# Side-chain changes in a minibinder against a sensor histidine kinase

A lone histidine stands out on the largely helical site studied here, near a hydrophobic patch edged with glutamates. The target was a sensor histidine kinase sequence from an Armatimonadota bacterium, and the binder had 64 residues. All structures and binding effects below are model predictions, not experimental findings.

Target: MKEDVERCLTSGMDDYLSKPVKLEVLQGMLEKWKVSDLSGEAAELPPIDHAFLNEMTGGDEEFTTELLQEFLRTIPPLLSQVEQALNAGDSEALARAAHTIKGSARSVGARAFAEIAFAVEQAGKEQRTGDASGAVRSLFAEWQRVKGYIEQQFLQQAA

Starting binder: QRLTREEREEKEELRRIARELFLAYYRAQASGDGDGGDYDDDDRESALFMRLHRPLISYLNSLQ

Predicted structure:
Amino acid sequence: MKEDVERCLTSGMDDYLSKPVKLEVLQGMLEKWKVSDLSGEAAELPPIDHAFLNEMTGGDEEFTTELLQEFLRTIPPLLSQVEQALNAGDSEALARAAHTIKGSARSVGARAFAEIAFAVEQAGKEQRTGDASGAVRSLFAEWQRVKGYIEQQFLQQAA
Amino acid sequence: QRLTREEREEKEELRRIARELFLAYYRAQASGDGDGGDYDDDDRESALFMRLHRPLISYLNSLQ
């Protein structure tokens, strides 16, 4: 098991960066390691699932800070794109920007933010941009909650 | 104490690689559309990446 895991780390992750990874291959590796399922149900979540984020970063404060700084840097332009797409009635642009927000939010454990982004993405994919304004308003509100939480809980670099 | 110096250096290197892979994955995902217009496939690939990364980090931490 140890050698298998180390080999998968160096070869499989590098291959993922250079080309798309087949879902079947990744699922087979996870079953080989007998890891638990991904729990996706969220009823009452804080803005960031801190336990999830700590697991993904291995408790590495420098890595956590860098990841969250990238998140804080990358989301505002995407929100501007969501607003522009909504105002222009551009359903494809709306779905595209919301999809990117959703993936970024999931990567850092912002589950509620990701679910709202998913609702906006669905509105764009179904060409219901005129009905999306409520979801977009919720998206901006949740962003402020997530941003404030990150600044308070994670980005104080002084002791 | 059980790890040799060489084993510690290898462990630290693997941690750096895993960190860089995650950040590269995040940046690629956050900056653009990959090669697909199929959002469902992209979602499944992202979920599987996360499922792979978790046990990998846990395993690397257990090598202390």

The binder's first helix lay against the hydrophobic patch, while its second ran past the target's histidine, H99, and its M56. Mutations always refer to the binder. Each variant was compared with the baseline, the best design up to that point.

## The second helix and its neighbours

In M50->R/L56->F/Y59->V, the original methionine had rested on target M56 and S107, the leucine on target L9, and the tyrosine on nothing consistently. Predicted binding afterwards was far weaker. No reliable pose emerged, perhaps because arginine brought a charge against target M56.

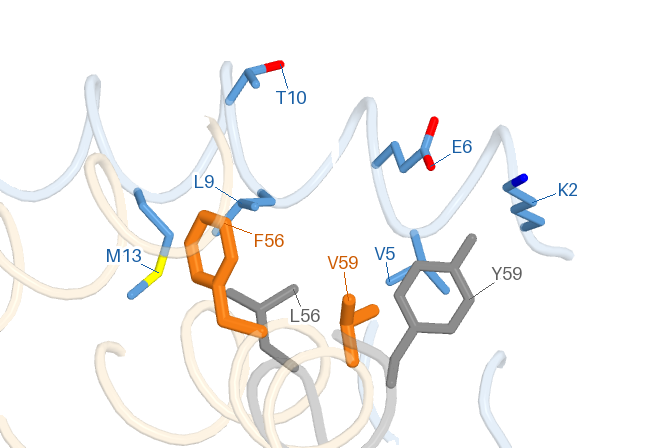
Y59->V and L56->F overlaid on the baseline pose near target V5, L9 and M13, with old side chains gray, new ones orange and target residues blue. Only one of the repeated predictions is pictured each time, with dashes for its possible hydrogen bonds; the text counts only contacts that most of the models share.

R44->N/Y59->F replaced an arginine that grazed target L23, along with the same tyrosine. Binding was likely to be much poorer. The binder could not be placed with confidence, which such sparse original contacts did not explain.

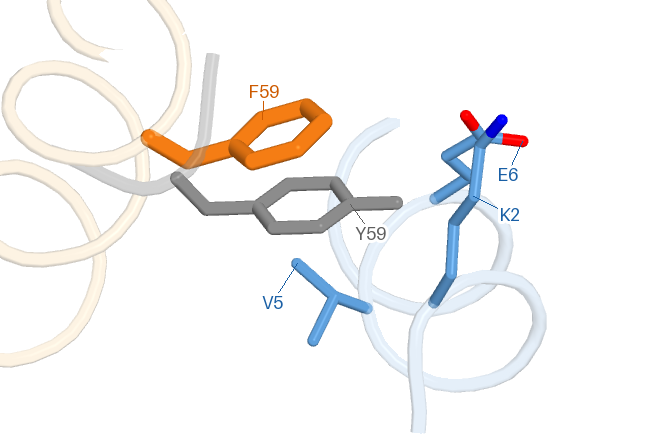
Y59->F overlaid on the baseline pose near target K2, V5 and E6.

Of the residues changed in A30->G/E45->A/Y59->H, only the alanine had a steady partner, target T74. The mutations made for a worse predicted binder. G30 merely brushed target T100, and although binder Q29 and M50 gained contacts, glycine may have cost both packing and helix stability.

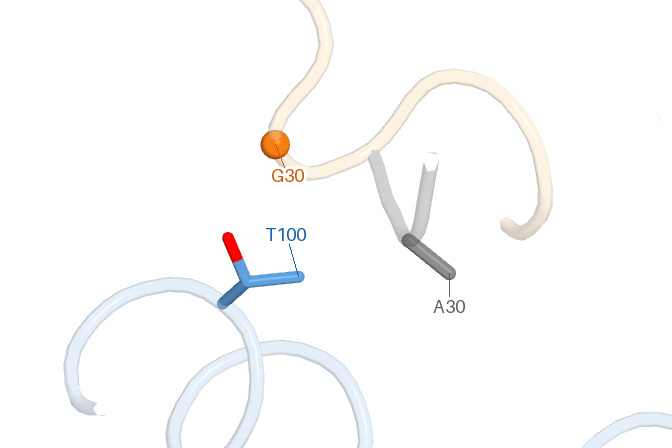
A30->G near target T100, with the old binder overlaid on the new pose.

D43->G/Y59->F removed an aspartate that formed a salt bridge with target K102. This greatly weakened predicted affinity and left the pose uncertain. Losing the charge pair could have contributed, though Y59->F had also accompanied an earlier large drop.

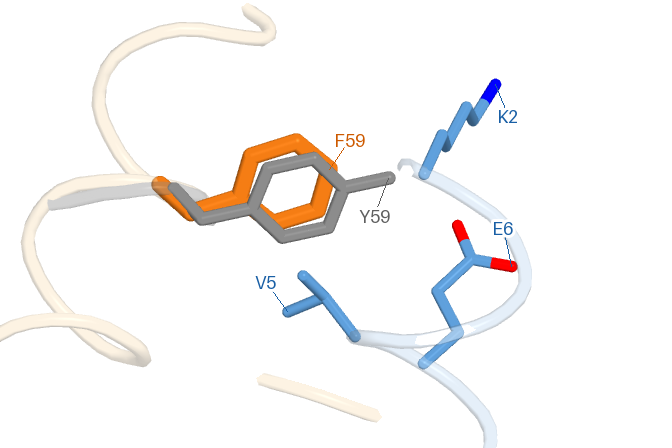
Y59->F overlaid on the baseline pose beside target K2, V5 and E6.

Before Y39->D/R54->N, the tyrosine lay on target A95, H99 and K125, and the arginine paired with target E55 while touching M56. The variant showed sharply reduced computed binding, with no dependable pose. A short aspartate probably could not cover the surface that the ring had.

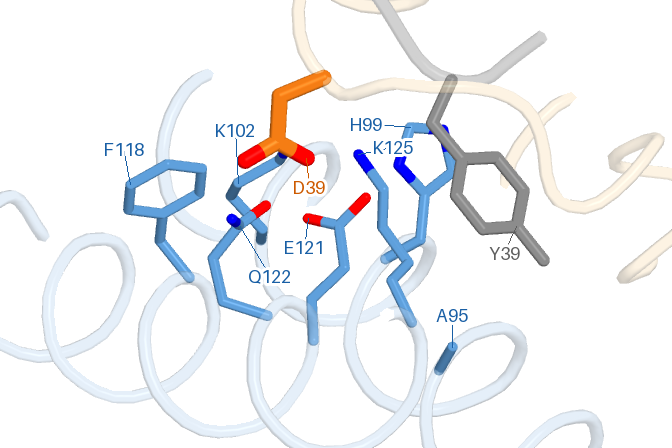
Y39->D overlaid on the baseline pose near target A95, H99, E121 and K125.

## Around the hydrophobic patch

L23->E/Y59->K altered a leucine nestled against target F63, E66 and L67. Modelled binding was far weaker, and the pose was unresolved. Glutamate would have put a negative charge against nonpolar side chains and beside another acid.

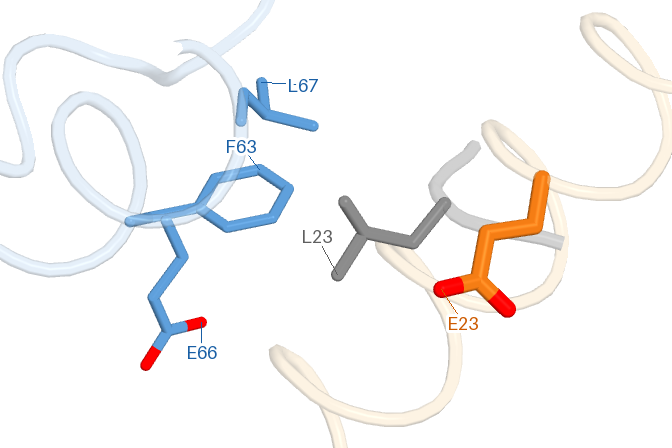
L23->E beside target F63, E66 and L67.

In L21->A/Y25->F/A30->V, the leucine and tyrosine had only skimmed target L9 and S107, respectively, while the alanine sat on T74. Binding was expected to be comparable, and the baseline stayed. A21 met target Y16, F25 still skimmed S107, and V30 kept T74. Binder R19 exchanged its bridge to target E66 for one to D60, so gains and losses may have balanced.

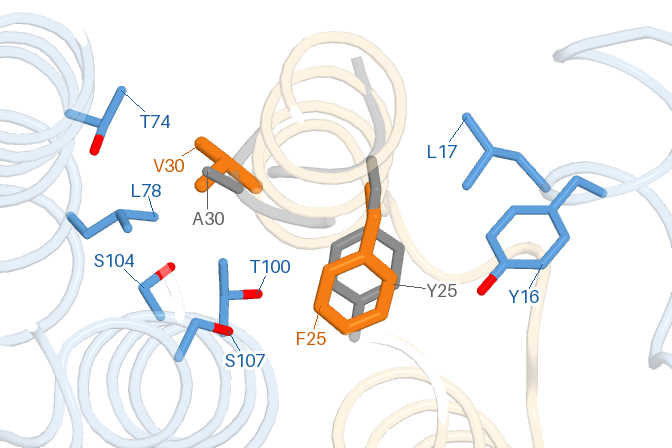
A30->V and Y25->F with target T74, T100 and S107.

Y26->W/E45->D changed a glutamate without steady contacts and a tyrosine that lay among target L67, E70, F71, S104 and S107, hydrogen bonding to T74. The pair made for a much worse predicted binder with no convincing pose. Tryptophan may have been too bulky, and it lacked the hydroxyl.

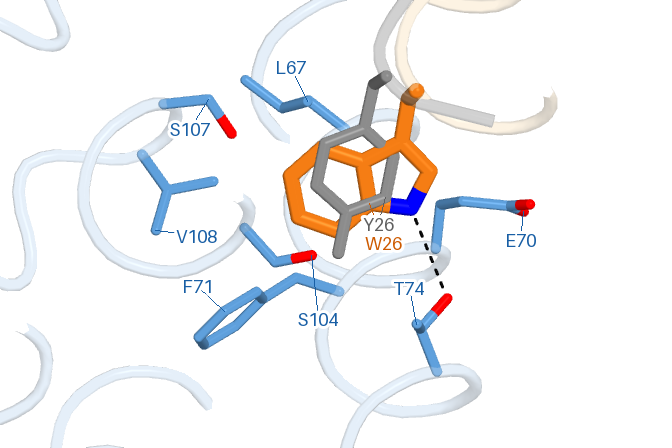
Y26->W among target L67, F71, T74 and S107.

L23->D/L56->I/Y59->K again replaced the leucine on target F63, E66 and L67, the leucine on target L9, and the loosely engaged tyrosine. Predicted affinity fell steeply, with no settled pose. An acid again seemed unsuited to position 23, although both such variants also carried Y59->K.

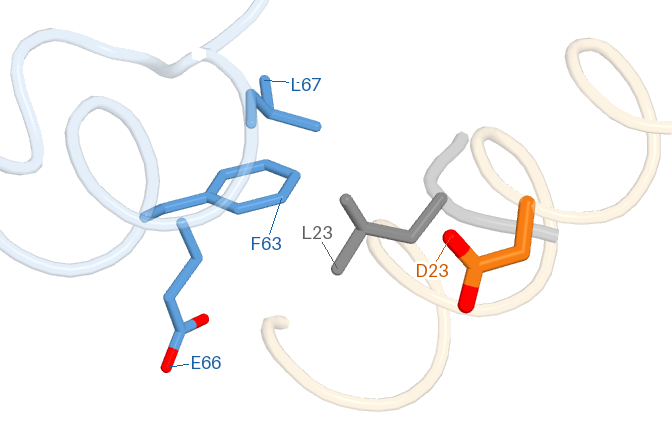
L23->D beside target F63, E66 and L67.

## The flanks of the site and the histidine face

F49->L/M50->F/I57->L involved a phenylalanine with no stable partner, the methionine on target M56 and S107, and an isoleucine grazing target E55 to G58. The variant showed greatly reduced predicted binding and no trustworthy pose. A rigid ring may have fitted less well than flexible methionine.

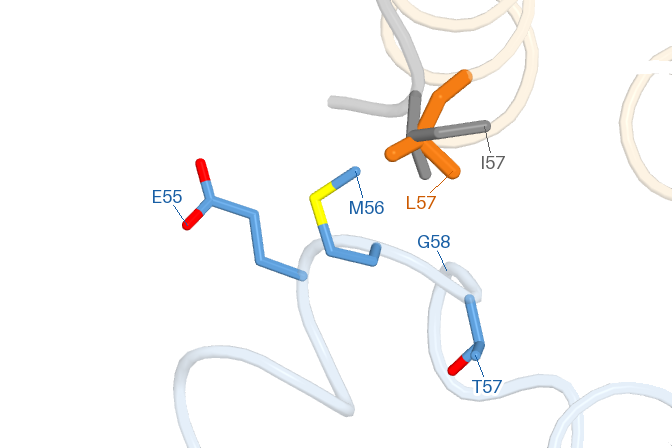
I57->L near target E55, M56, T57 and G58.

In R15->F/Y39->F/R54->A, R15 had lacked a steady contact, Y39 had covered target A95, H99 and K125, and R54 had engaged target E55 and M56. Computed binding was far stronger, and this became the baseline. The pose shifted: F15 met target D60, F39 additionally reached R96 and E121, and A54 rested against E55. Broader packing plausibly outweighed the lost salt bridge, but no mutation was tested alone.

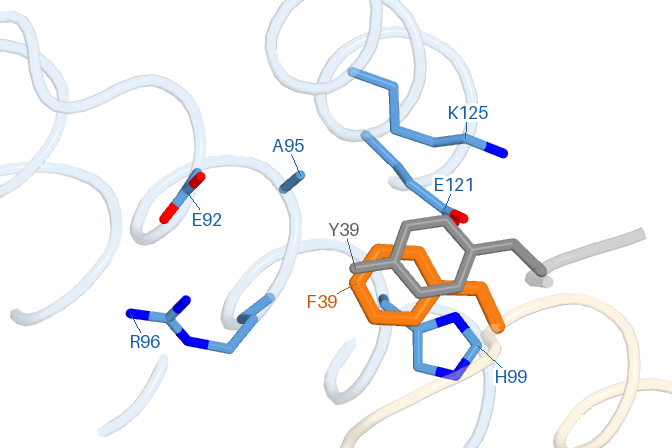
Y39->F with target A95, R96, H99, E121 and K125.

Q29->E/D42->E changed a glutamine that lay on target G103 and hydrogen bonded to S104 and the backbones of T100 and S104, plus an aspartate bonded to H99. Binding was likely to be poorer. In a shifted pose, E42 kept its bond while E29 made only glancing contact, probably because a carboxylate cannot donate hydrogen bonds as an amide does.

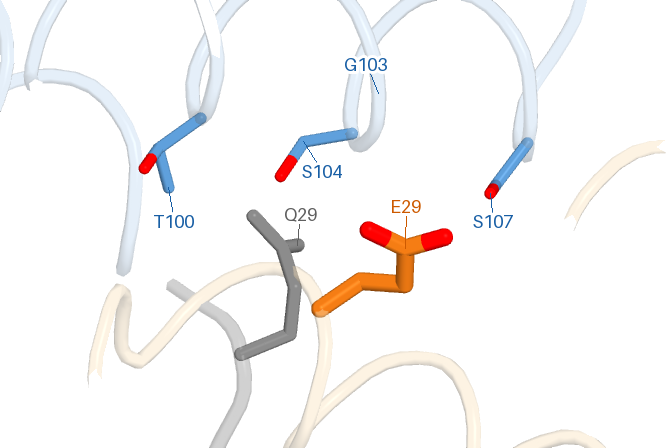
Q29->E near target T100, G103 and S104.

D42->E/S46->H replaced that same aspartate on target H99 and a serine without a steady partner. This made for a better predicted binder and was carried forward. E42 both bonded to and pressed against H99. H46 lay on target G103 and R106, hydrogen bonding to S107 and the G103 backbone, apparently filling space that serine could not reach.

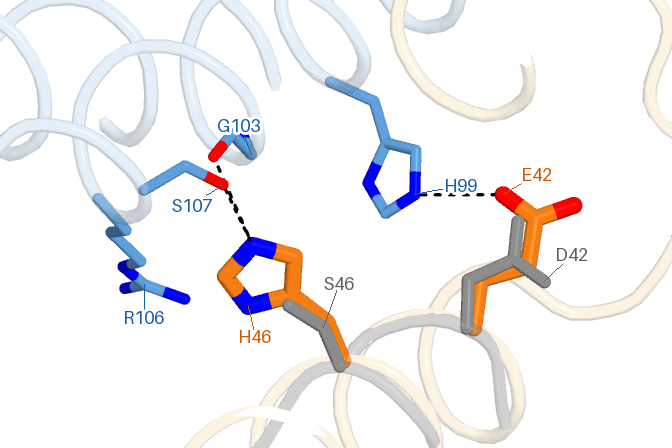
S46->H and D42->E with target H99, G103, R106 and S107.

## The first helix and the connecting loop

Y26->R/G32->H replaced the tyrosine set among target L67, F71 and T74, and a loop glycine that brushed T100. Predicted affinity dropped greatly, and no firm pose was found. Burying arginine's charge in this partly nonpolar recess was probably costly.

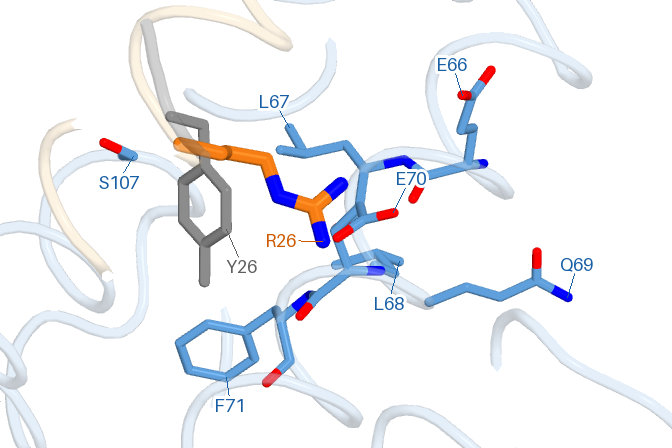
Y26->R overlaid on the baseline pose near target L67, E70 and F71.

Before F15->L/Q29->S, the phenylalanine lay on target D60 and F63, and the glutamine bonded to the T100 and S104 backbones. The variant showed reduced modelled binding. L15 had no steady contact, S29 scarcely reached T100, and binder R19 lost its bridges to target E62 and E66. Both replacements were probably too short.

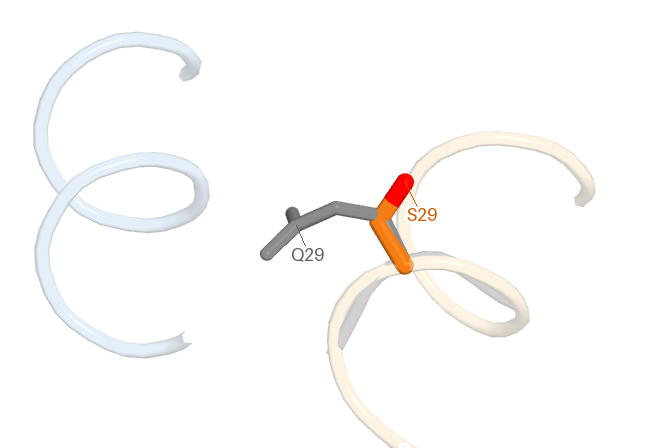
Q29->S, with the old binder overlaid on the new pose and no target residue close enough to draw.

Q1->S/D35->A/P55->A changed residues that had no steady target contact. Predicted binding was stronger, and the variant became the baseline. Only A35 came near the target, brushing R96, so contacts did not explain the gain. Removing a proline may have steadied the second helix.

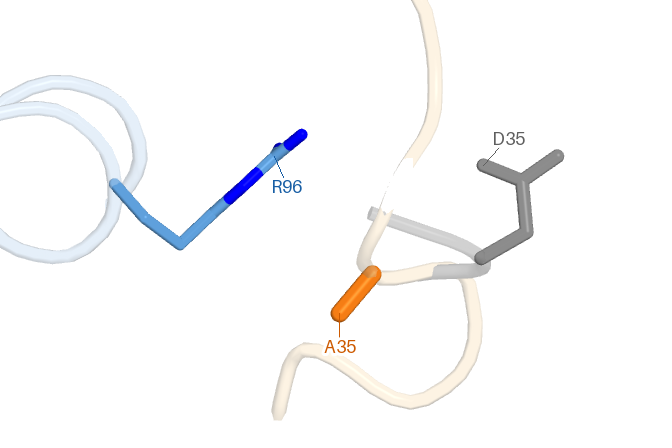
D35->A near target R96, with the old binder overlaid on the new pose.

In Y26->M/E42->D/D43->T, the tyrosine had filled its recess and bonded to target T74, E42 had engaged R96 and H99, and D43 had paired with K102 near the like-charged E121. Binding was expected to be much poorer. M26 touched target L67, F71, S107 and V108 but lost T74. D42 and T43 kept hydrogen bonds to H99 and K102, respectively, without the salt bridges. These losses probably added up.

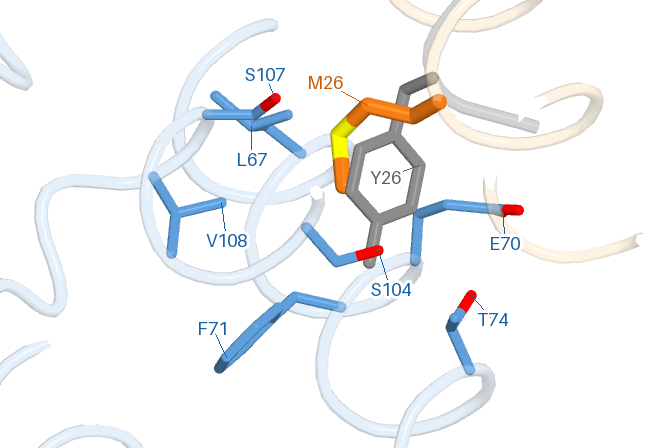
Y26->M among target L67, F71, T74, S107 and V108.

R19->K/Q29->E altered an arginine that lay on target F63 and bridged E62 and E66, and the glutamine bonded to T100 and S104. The pair made for an essentially unchanged predicted binder and was not adopted. K19 preserved both bridges, while E29 only grazed T100. Given the earlier drop with Q29->E/D42->E, the glutamine's value may have depended on context.

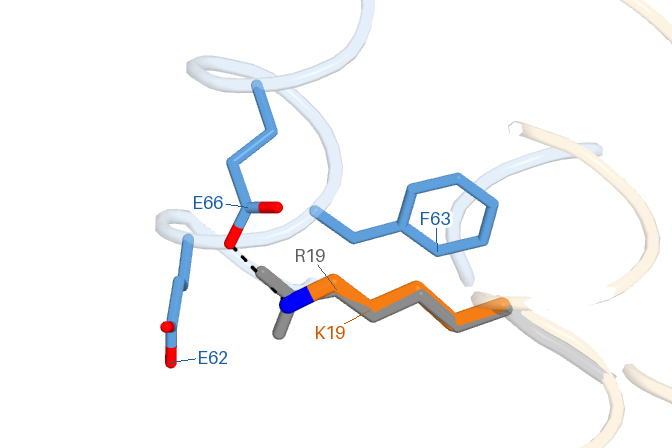
R19->K with target E62, F63 and E66, the old binder overlaid on the new pose.

## The interface as a whole

The best design combined Q1->S/R15->F/D35->A/Y39->F/D42->E/S46->H/R54->A/P55->A. It was predicted to bind far better than the start, with a confidently modelled interface.

Final binder: SRLTREEREEKEELFRIARELFLAYYRAQASGDGAGGDFDDEDREHALFMRLHAALISYLNSLQ

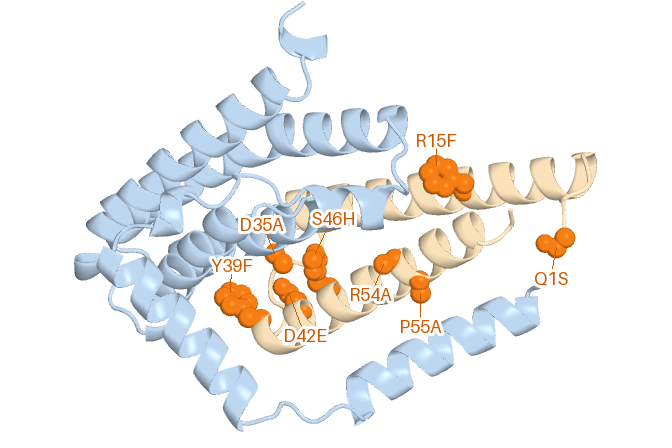
The final complex, with the target pale blue, the binder pale orange and side chains that differ from the start as orange spheres.

Because mutations came in groups, individual preferences remained inferences. The predictions favored nonpolar binder residues F15, F22, L23 and M50 over the target's M56, F63 and L67 patch, with Y26 filling the recess and bonding to target T74. They favored positive charges at binder positions 19 and 27, facing target E62, E66 and E70.

On the histidine face, the models favored an aromatic ring at binder position 39 and acids at 42 and 43 for target R96, H99 and K102. Binder Q29 and H46 supplied hydrogen bonds around target G103, while H53 and a small A54 lay against target M56. The predictions argued against acids at binder positions 23 and 39, glycine at 30 or 43, and replacing Y26 or M50. Every variant that altered binder Y59 also fared worse, despite its lack of steady contacts.